Student: The target is a Thiaminase-2/PQQC domain-containing protein from Alphaproteobacteria.

Target sequence: MQLQLYMWEGTRRIFLDAHRFYVDQLKTWLLAQFHDIEGQTDRFAEEAYERIGSSPGHGDVDMSDAAEWAYDEAASHYLALTELRKQVLLGGLAGMYHQFDKQLREFIEREMLHYVDHEWTDTHVWKPGGDKVLDILGEFGWRVKSLPFYPLLGALQLVVNVYKHGKGRSLNELSDRYARFVASPVKAAGYGEWRTTLDHEWLTVTDDHFDEFADAISDFWSAMPERLYCDVTK

Starting minibinder: GLTAEQVIAMAEVILKMIAENLDKGELEEAAALIRALEKVLEEYRDHPGVDYEKYKKAFDEALARFKEVYARKKSQ

Co-folded model of the target and the binder:
Amino acid sequence: MQLQLYMWEGTRRIFLDAHRFYVDQLKTWLLAQFHDIEGQTDRFAEEAYERIGSSPGHGDVDMSDAAEWAYDEAASHYLALTELRKQVLLGGLAGMYHQFDKQLREFIEREMLHYVDHEWTDTHVWKPGGDKVLDILGEFGWRVKSLPFYPLLGALQLVVNVYKHGKGRSLNELSDRYARFVASPVKAAGYGEWRTTLDHEWLTVTDDHFDEFADAISDFWSAMPERLYCDVTK
Amino acid sequence: GLTAEQVIAMAEVILKMIAENLDKGELEEAAALIRALEKVLEEYRDHPGVDYEKYKKAFDEALARFKEVYARKKSQ
């Protein structure tokens, strides 16, 4: 019996359009808010200085001390904004990966339900980790893990796992295989235990990396053959 | 778990890198390292053999230095 996964062009368009929409909305409404953190902190410093000058009892405050305090507040605000930017970026990556992972499993399940029941798809399509779901495509003749964009898909899965679940195997694997997404102190210290202690604080993911991950998902959907076959007879 | 020597080594490396980035005016990199040091110190707050108060004081000094570098950069 020959099994078929049929990626008709309409389905491909829906997946690509949904991916593009998510990426565009995330960049437009969330990531763009952090394009000028220094300008935002400058405005914060000016407002803090104004509050000191307007406060009851300001006559006891040297205005050069007030300016120094305003910059201290702005520096604290800068720290908070850079942390928030990192969390928004990592959360955005997690959402992007989740949509991709869900779409892939839904597609495989829909195509396999011509041959099997939901008990089978629950066990073989939904329970396994994302890496094993990609192995299904290999059994259908598409060796996705050998393609140029796969290292970025693998790295994305590890980054998201570190962000969601913290320290452990995923951070170690990310550091070993995709070191550019892990901070220099972890690599330079020579202490493997650093990776088991810290979690997303050691991720070094930039807006450019986000674009690379987004492109890898687009490449995946664009490269998937229209028809994939698996022969289960003998 | 880490040994006290491993925790101390982590804190010392991070502190050194904070200072290096602040000397270069690399505020974003210094900010990330300050957050990492805070996490290390909180995780190992009660670790026997690690002088938490020493490293908490070093953290506070690094943060104060960060604020000074920030203010100096903006006044230029």

Tutor: Every structure and binding outcome here is a computational prediction, with no assay behind it.

Student: The first candidate is A71->K + K74->R, in the binder's third helix. A71 rests on the target's Y71, while K74 touches that ring and forms salt bridges with target E38 and D42. What happens?

Tutor: It is predicted to bind more tightly and becomes the template. K71 keeps the ring contact and adds salt bridges to target E68 and D72, while R74 pairs with D42. Extra positive charge plausibly suits this acidic patch, though neither mutation is tested alone.

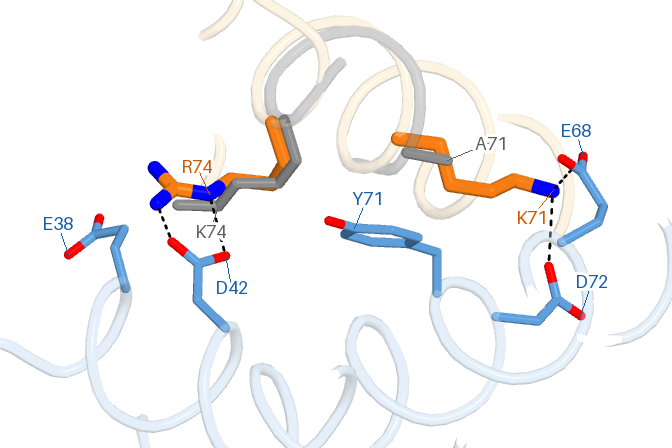
A71->K + K74->R beside target E38, D42, E68, Y71 and D72, with old side chains gray, new ones orange and target residues blue. In every panel, a dashed line is a polar contact in that particular model; a bond that most other predictions lack is treated as absent in the text.

Student: What about M17->E + R35->V? M17, in helix 1, lies against target P185, and R35, in helix 2, against target L79.

Tutor: This ranks far better, and both mutations carry forward. E17 hydrogen-bonds to target S184, and V35 touches target E83. The binder's Q6 also gains hydrogen bonds to the target backbone at A189 and Y191, so the pair may help helix 1 seat itself.

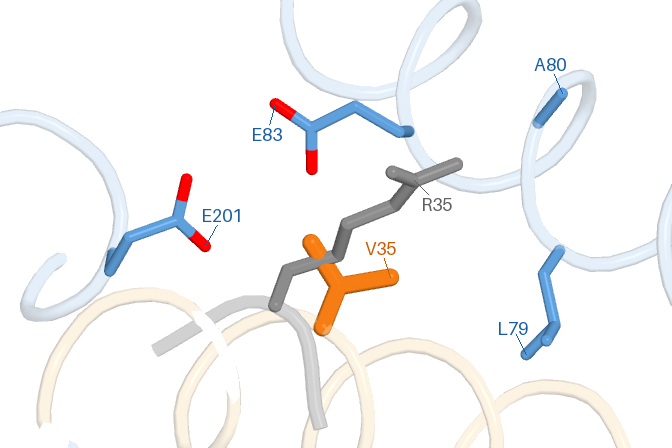
R35->V near target L79, A80, E83 and E201.

Student: Next is Y44->R + R74->K. Y44, in helix 2, has no stable partner, while R74 now bridges to target E38 and D42 and touches Y71.

Tutor: Predicted binding is much weaker, so the template stays. K74 keeps both salt bridges. R44 pairs with target D199 but also approaches the positive K167, and the binder shifts. That repulsion may contribute to the loss.

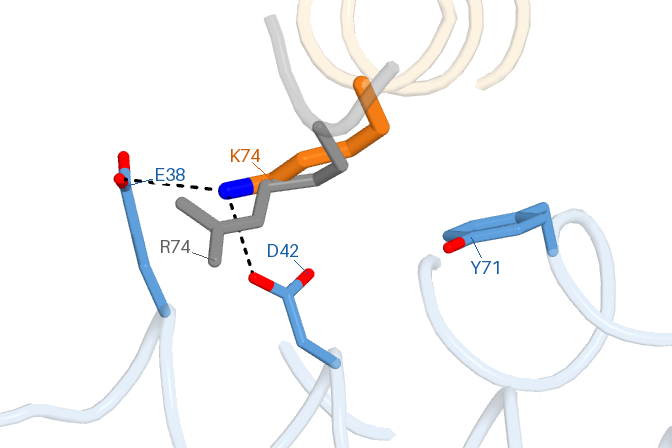
R74->K with target E38, D42 and Y71.

Student: And F66->W + K67->H, in helix 3? F66 sits against target A75, Y78 and L79. K67 touches A75, pairs with target D72 and hydrogen-bonds to S76.

Tutor: The candidate ranks worse. W66 reaches the same residues as phenylalanine, while H67 retains only A75. Losing lysine's polar contacts could be the cost, or the bigger ring could fit less comfortably.

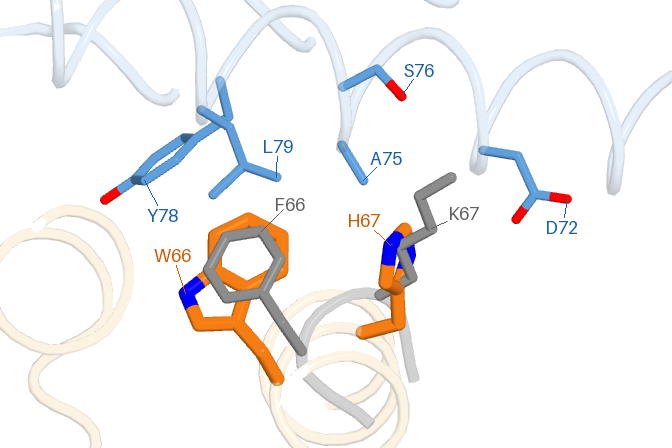
F66->W + K67->H against target D72, A75, S76, Y78 and L79.

Student: How does M10->K + Y70->K fare? M10 nestles among target P185, A189, W194 and W202. Y70 hydrogen-bonds to target T41 and covers A74, A75 and Y78.

Tutor: It is predicted to bind far worse, in a shifted pose. K10 finds a salt bridge with target D199, and K70 with target D42, but both abandon much of the earlier packing. The new charge pairs apparently cannot replace that nonpolar contact.

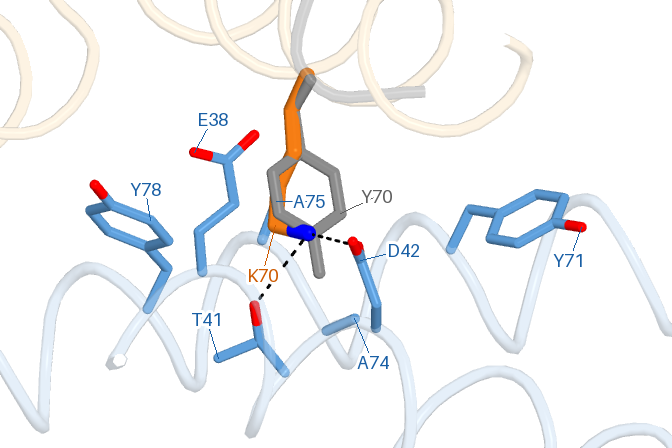
Y70->K among target T41, D42, A74, A75 and Y78.

Student: Consider M10->I + V13->E, both in helix 1. M10 occupies that same hydrophobic cluster, and V13 touches target S184, P185 and A188.

Tutor: The pair is predicted to impair binding. I10 loses target P185, and E13 loses S184. Branched isoleucine may lack methionine's reach, and glutamate brings a charge to a largely nonpolar spot.

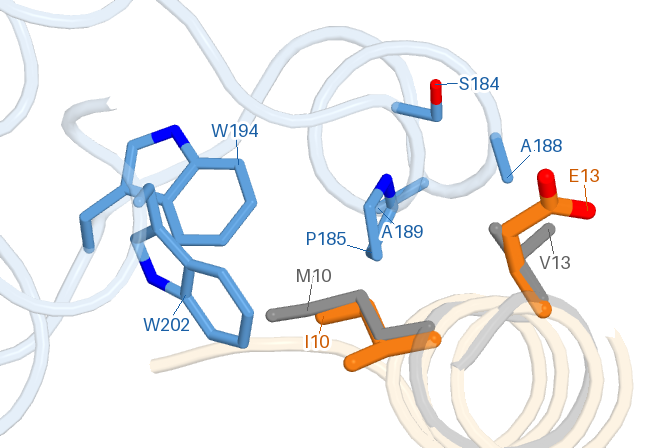
M10->I + V13->E near target S184, P185, A188, A189, W194 and W202.

Student: What of A31->D + E43->L, in helix 2? A31 contacts target Y78 and T82, and E43 has a salt bridge with target R195.

Tutor: That ranks far worse. D31 hydrogen-bonds to target T82 and touches L79, while L43 meets target T197 with no salt bridge. Binder Q6 also loses its backbone bonds. Confining a carboxylate and removing a charge pair could both be costly.

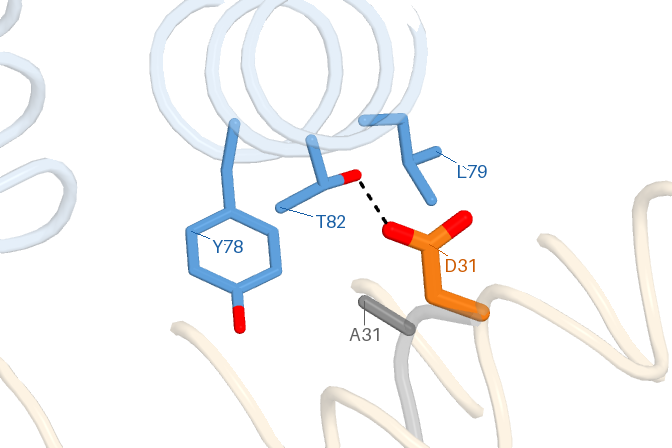
A31->D beside target Y78, L79 and T82.

Student: Then comes V35->Y + K39->L. V35 leans on target E83, and K39 on target E201.

Tutor: It is predicted to bind much more weakly. Each new side chain keeps the same partner, so the local contacts explain little. Removing a positive charge near acidic residues may matter, and farther off, binder L2 loses target W194.

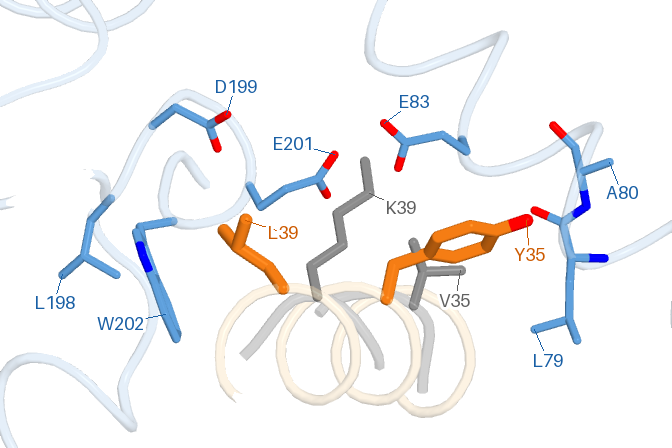
V35->Y + K39->L with target E83, D199, E201 and W202.

Student: What about V35->R + E68->K? V35 touches target E83, and the binder's E68, in helix 3, has no lasting target contact.

Tutor: This is predicted to improve binding and becomes the template. The restored R35 hydrogen-bonds to target T82 and the L79 backbone, and forms a salt bridge with E201. K68 finds no steady partner, although its charge could help at a distance. Arginine looks well suited here, which suggests, without proving it, that the earlier gain with V35 owes more to M17->E.

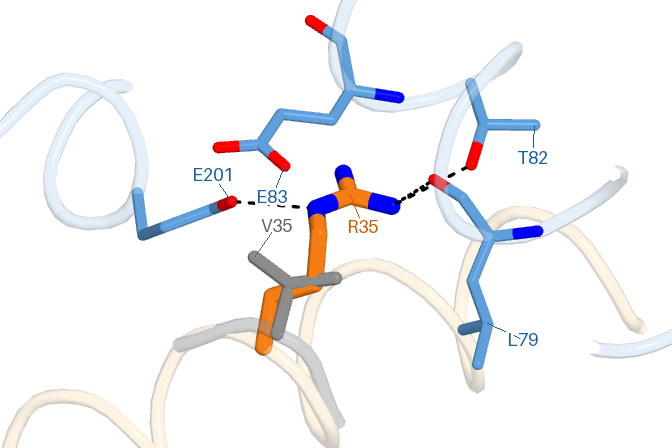
V35->R among target L79, T82, E83 and E201.

Student: Next is L2->V + V40->L. L2, in the binder's opening loop, touches target G192 and W194. V40, in helix 2, meets target W202.

Tutor: It ranks worse than the new template. V2 holds only W194, and L40 contacts target L198 in place of W202. Both positions stay hydrophobic, so size and shape probably matter.

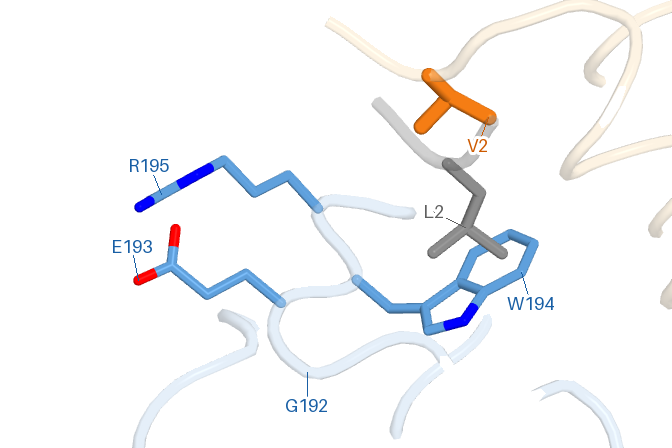
L2->V beside target G192, E193, W194 and R195.

Student: And A9->K + M10->I? A9 rests on target A188, and M10 on target P185, A189, W194 and W202.

Tutor: Predicted binding is far worse. K9 lies against target Y191, and I10 only grazes W202. Every candidate replacing M10 so far thins its packing and ranks worse, which points toward methionine, though each has another mutation too.

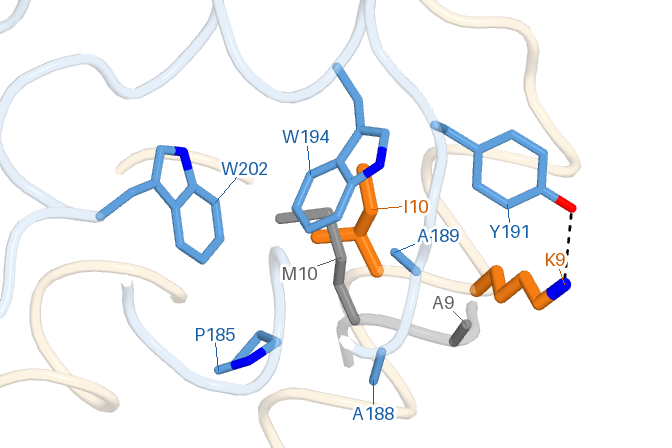
A9->K + M10->I near target P185, A188, A189, Y191, W194 and W202.

Student: How about E29->A + A36->V, in helix 2? E29 makes no consistent contact, while A36 sits against target W202.

Tutor: This ranks much worse. A29 also has no partner, and V36 touches target E201 as well as W202. Binder L2, Q6 and A9 each lose a contact, so the added bulk may push the surfaces apart. An indirect effect of losing E29 is also possible.

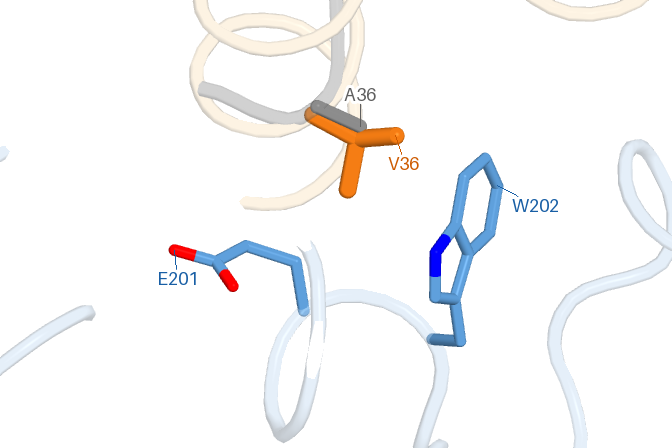
A36->V against target E201 and W202.

Student: Take E28->Q + E43->L. E28 pairs with target R85, touches T82 and has a backbone hydrogen bond with Y78. E43 now hydrogen-bonds to target T197.

Tutor: Together they are predicted to impair binding severely. Q28 keeps just the backbone bond, and L43 touches T197 without a hydrogen bond. Binder R35 also loses its bonds to target L79 and T82. One or both glutamates probably help position helix 2.

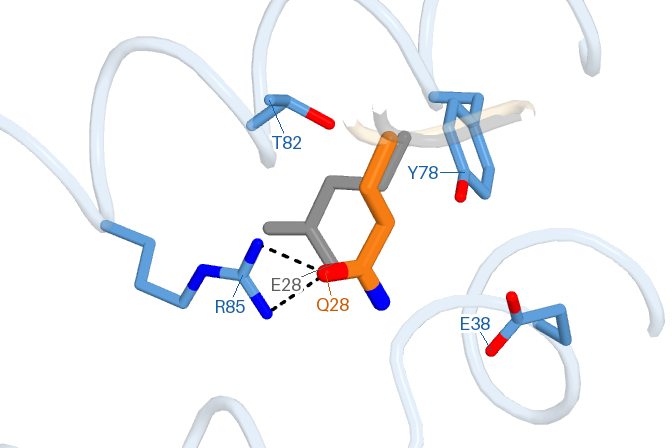
E28->Q with target E38, Y78, T82 and R85.

Student: What does L2->W + K39->N do? L2 contacts target G192 and W194, and K39 lies along target E201.

Tutor: The candidate is predicted to bind more weakly. N39 gains a hydrogen bond to E201 and touches target L198, but W2 loses G192 and binder Q6 loses its backbone bonds. The large indole may unsettle the fit along that target loop.

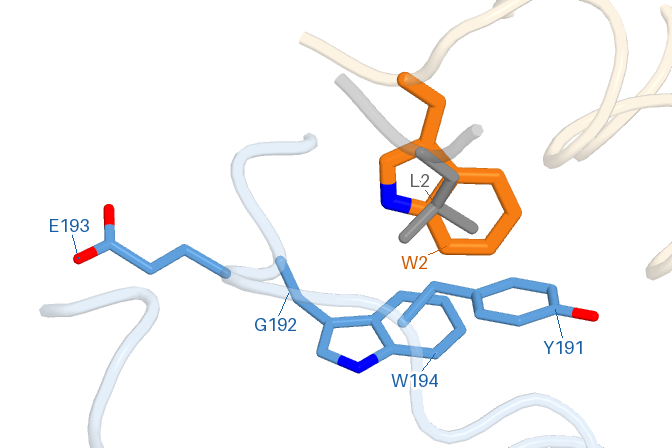
L2->W beside target Y191, G192, E193 and W194.

Student: And V40->A + Y44->F? V40 touches target W202, and in this template Y44 rests on target R195.

Tutor: It ranks far worse. Neither new residue keeps a steady hold on the target. Alanine is probably too short to reach W202, and tyrosine's hydroxyl may help it sit near R195, but the effects cannot be separated.

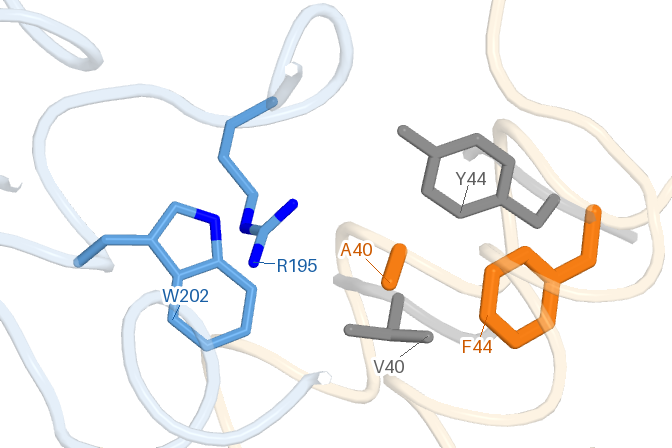
V40->A + Y44->F near target R195 and W202.

Student: Next is V13->E + F66->L. V13 contacts target S184 and A188, while F66 spans target A75, Y78 and L79.

Tutor: Much weaker binding is predicted, and the binder changes position. E13 lies against target A188 and W194, and L66 retains only L79. A charge on nonpolar surface and a lost aromatic ring may weaken separate parts of the interface at once.

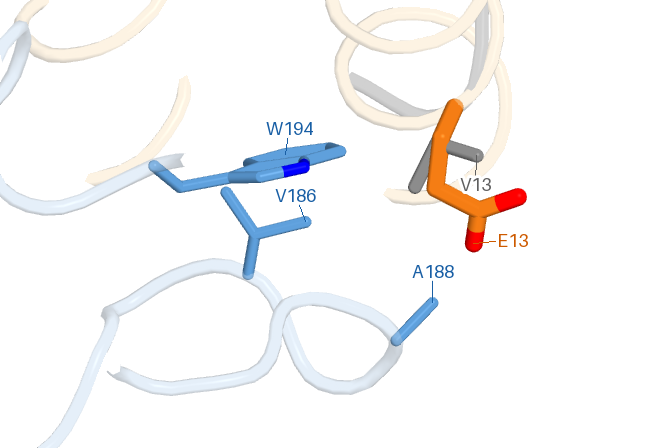
V13->E near target V186, A188 and W194, with the old binder overlaid on the new pose.

Student: What about I14->Y + K39->R? I14 touches target P185, and K39 target E201.

Tutor: This one ranks worse. Y14 adds packing and a hydrogen bond with target W202, and R39 forms salt bridges with target D199 and E201. However, the pose moves and binder Q6 loses target A189. Accommodating the larger side chains may cost more than their contacts return.

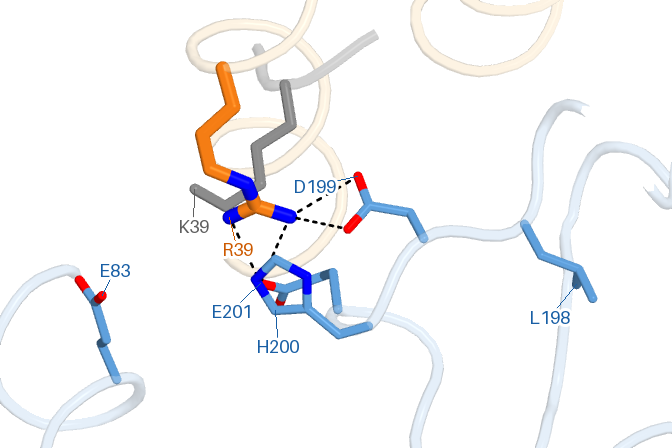
K39->R among target E83, L198, D199, H200 and E201.

Student: How does A32->T + F66->V compare? A32 just brushes target E201, and F66 covers target A75, Y78 and L79.

Tutor: It is predicted to bind far worse. T32 makes only glancing contact with target K86 and E201, and V66 scarcely reaches L79. Losing the ring's packing is the likelier cause, although T32 may share responsibility.

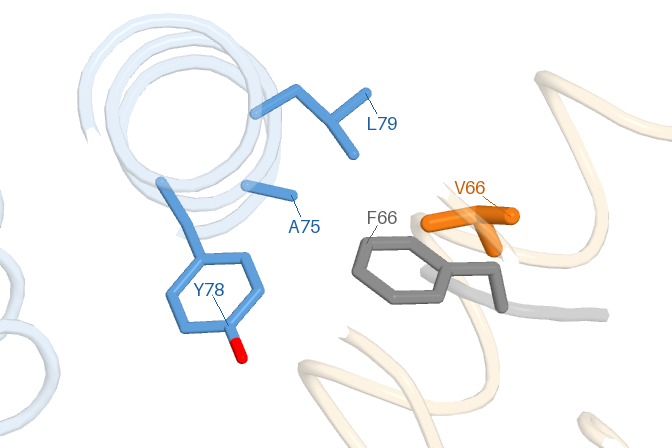
F66->V against target A75, Y78 and L79.

Student: Which design ranks best overall?

Tutor: The template produced by V35->R + E68->K, which ranks far better than the start and has a confidently predicted interface. With position 35 back to arginine, its net mutations are M17->E + E68->K + A71->K + K74->R.

Final sequence: GLTAEQVIAMAEVILKEIAENLDKGELEEAAALIRALEKVLEEYRDHPGVDYEKYKKAFDEALARFKKVYKRKRSQ

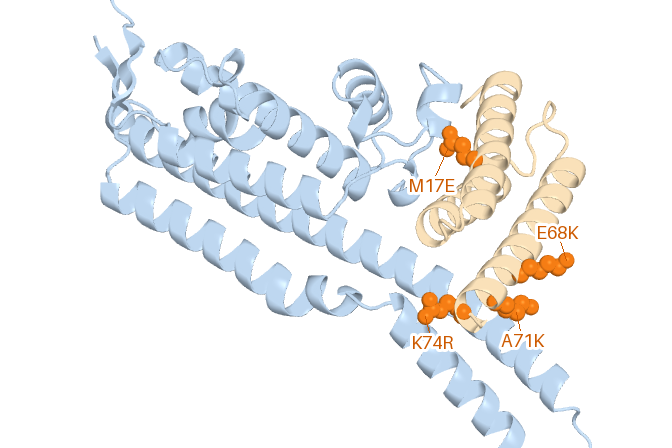
The final complex, with the target pale blue, the binder pale orange and side chains that differ from the start as orange spheres.

Student: So what does this target want from a binder?

Tutor: The mutations come in pairs, so preferences at single positions are inferences. Around target P185, A188, A189, W194 and W202, the predictions favor closely fitted nonpolar side chains: the binder's L2, flexible M10, V13, I14, small A36 and V40. Binder E17 adds a hydrogen bond to target S184, and binder Q6 bonds to the target backbone, a grip that loosens in many lower-ranked candidates. On the target helix bearing A75, Y78 and L79, they favor the binder's aromatic F66 and Y70.

Around this packing, they favor complementary polar groups: binder K71 and R74 facing target E68, D72 and D42, binder R35 reaching target E201, binder E28 paired with target R85, and binder E43 bonded to target T197. Candidates replacing the binder's K39 or K67 all rank worse. The predictions argue against charges at binder positions 10, 13, 31 and 70, smaller side chains at 40 and 66, and extra bulk that gains a local contact while disturbing the fit elsewhere.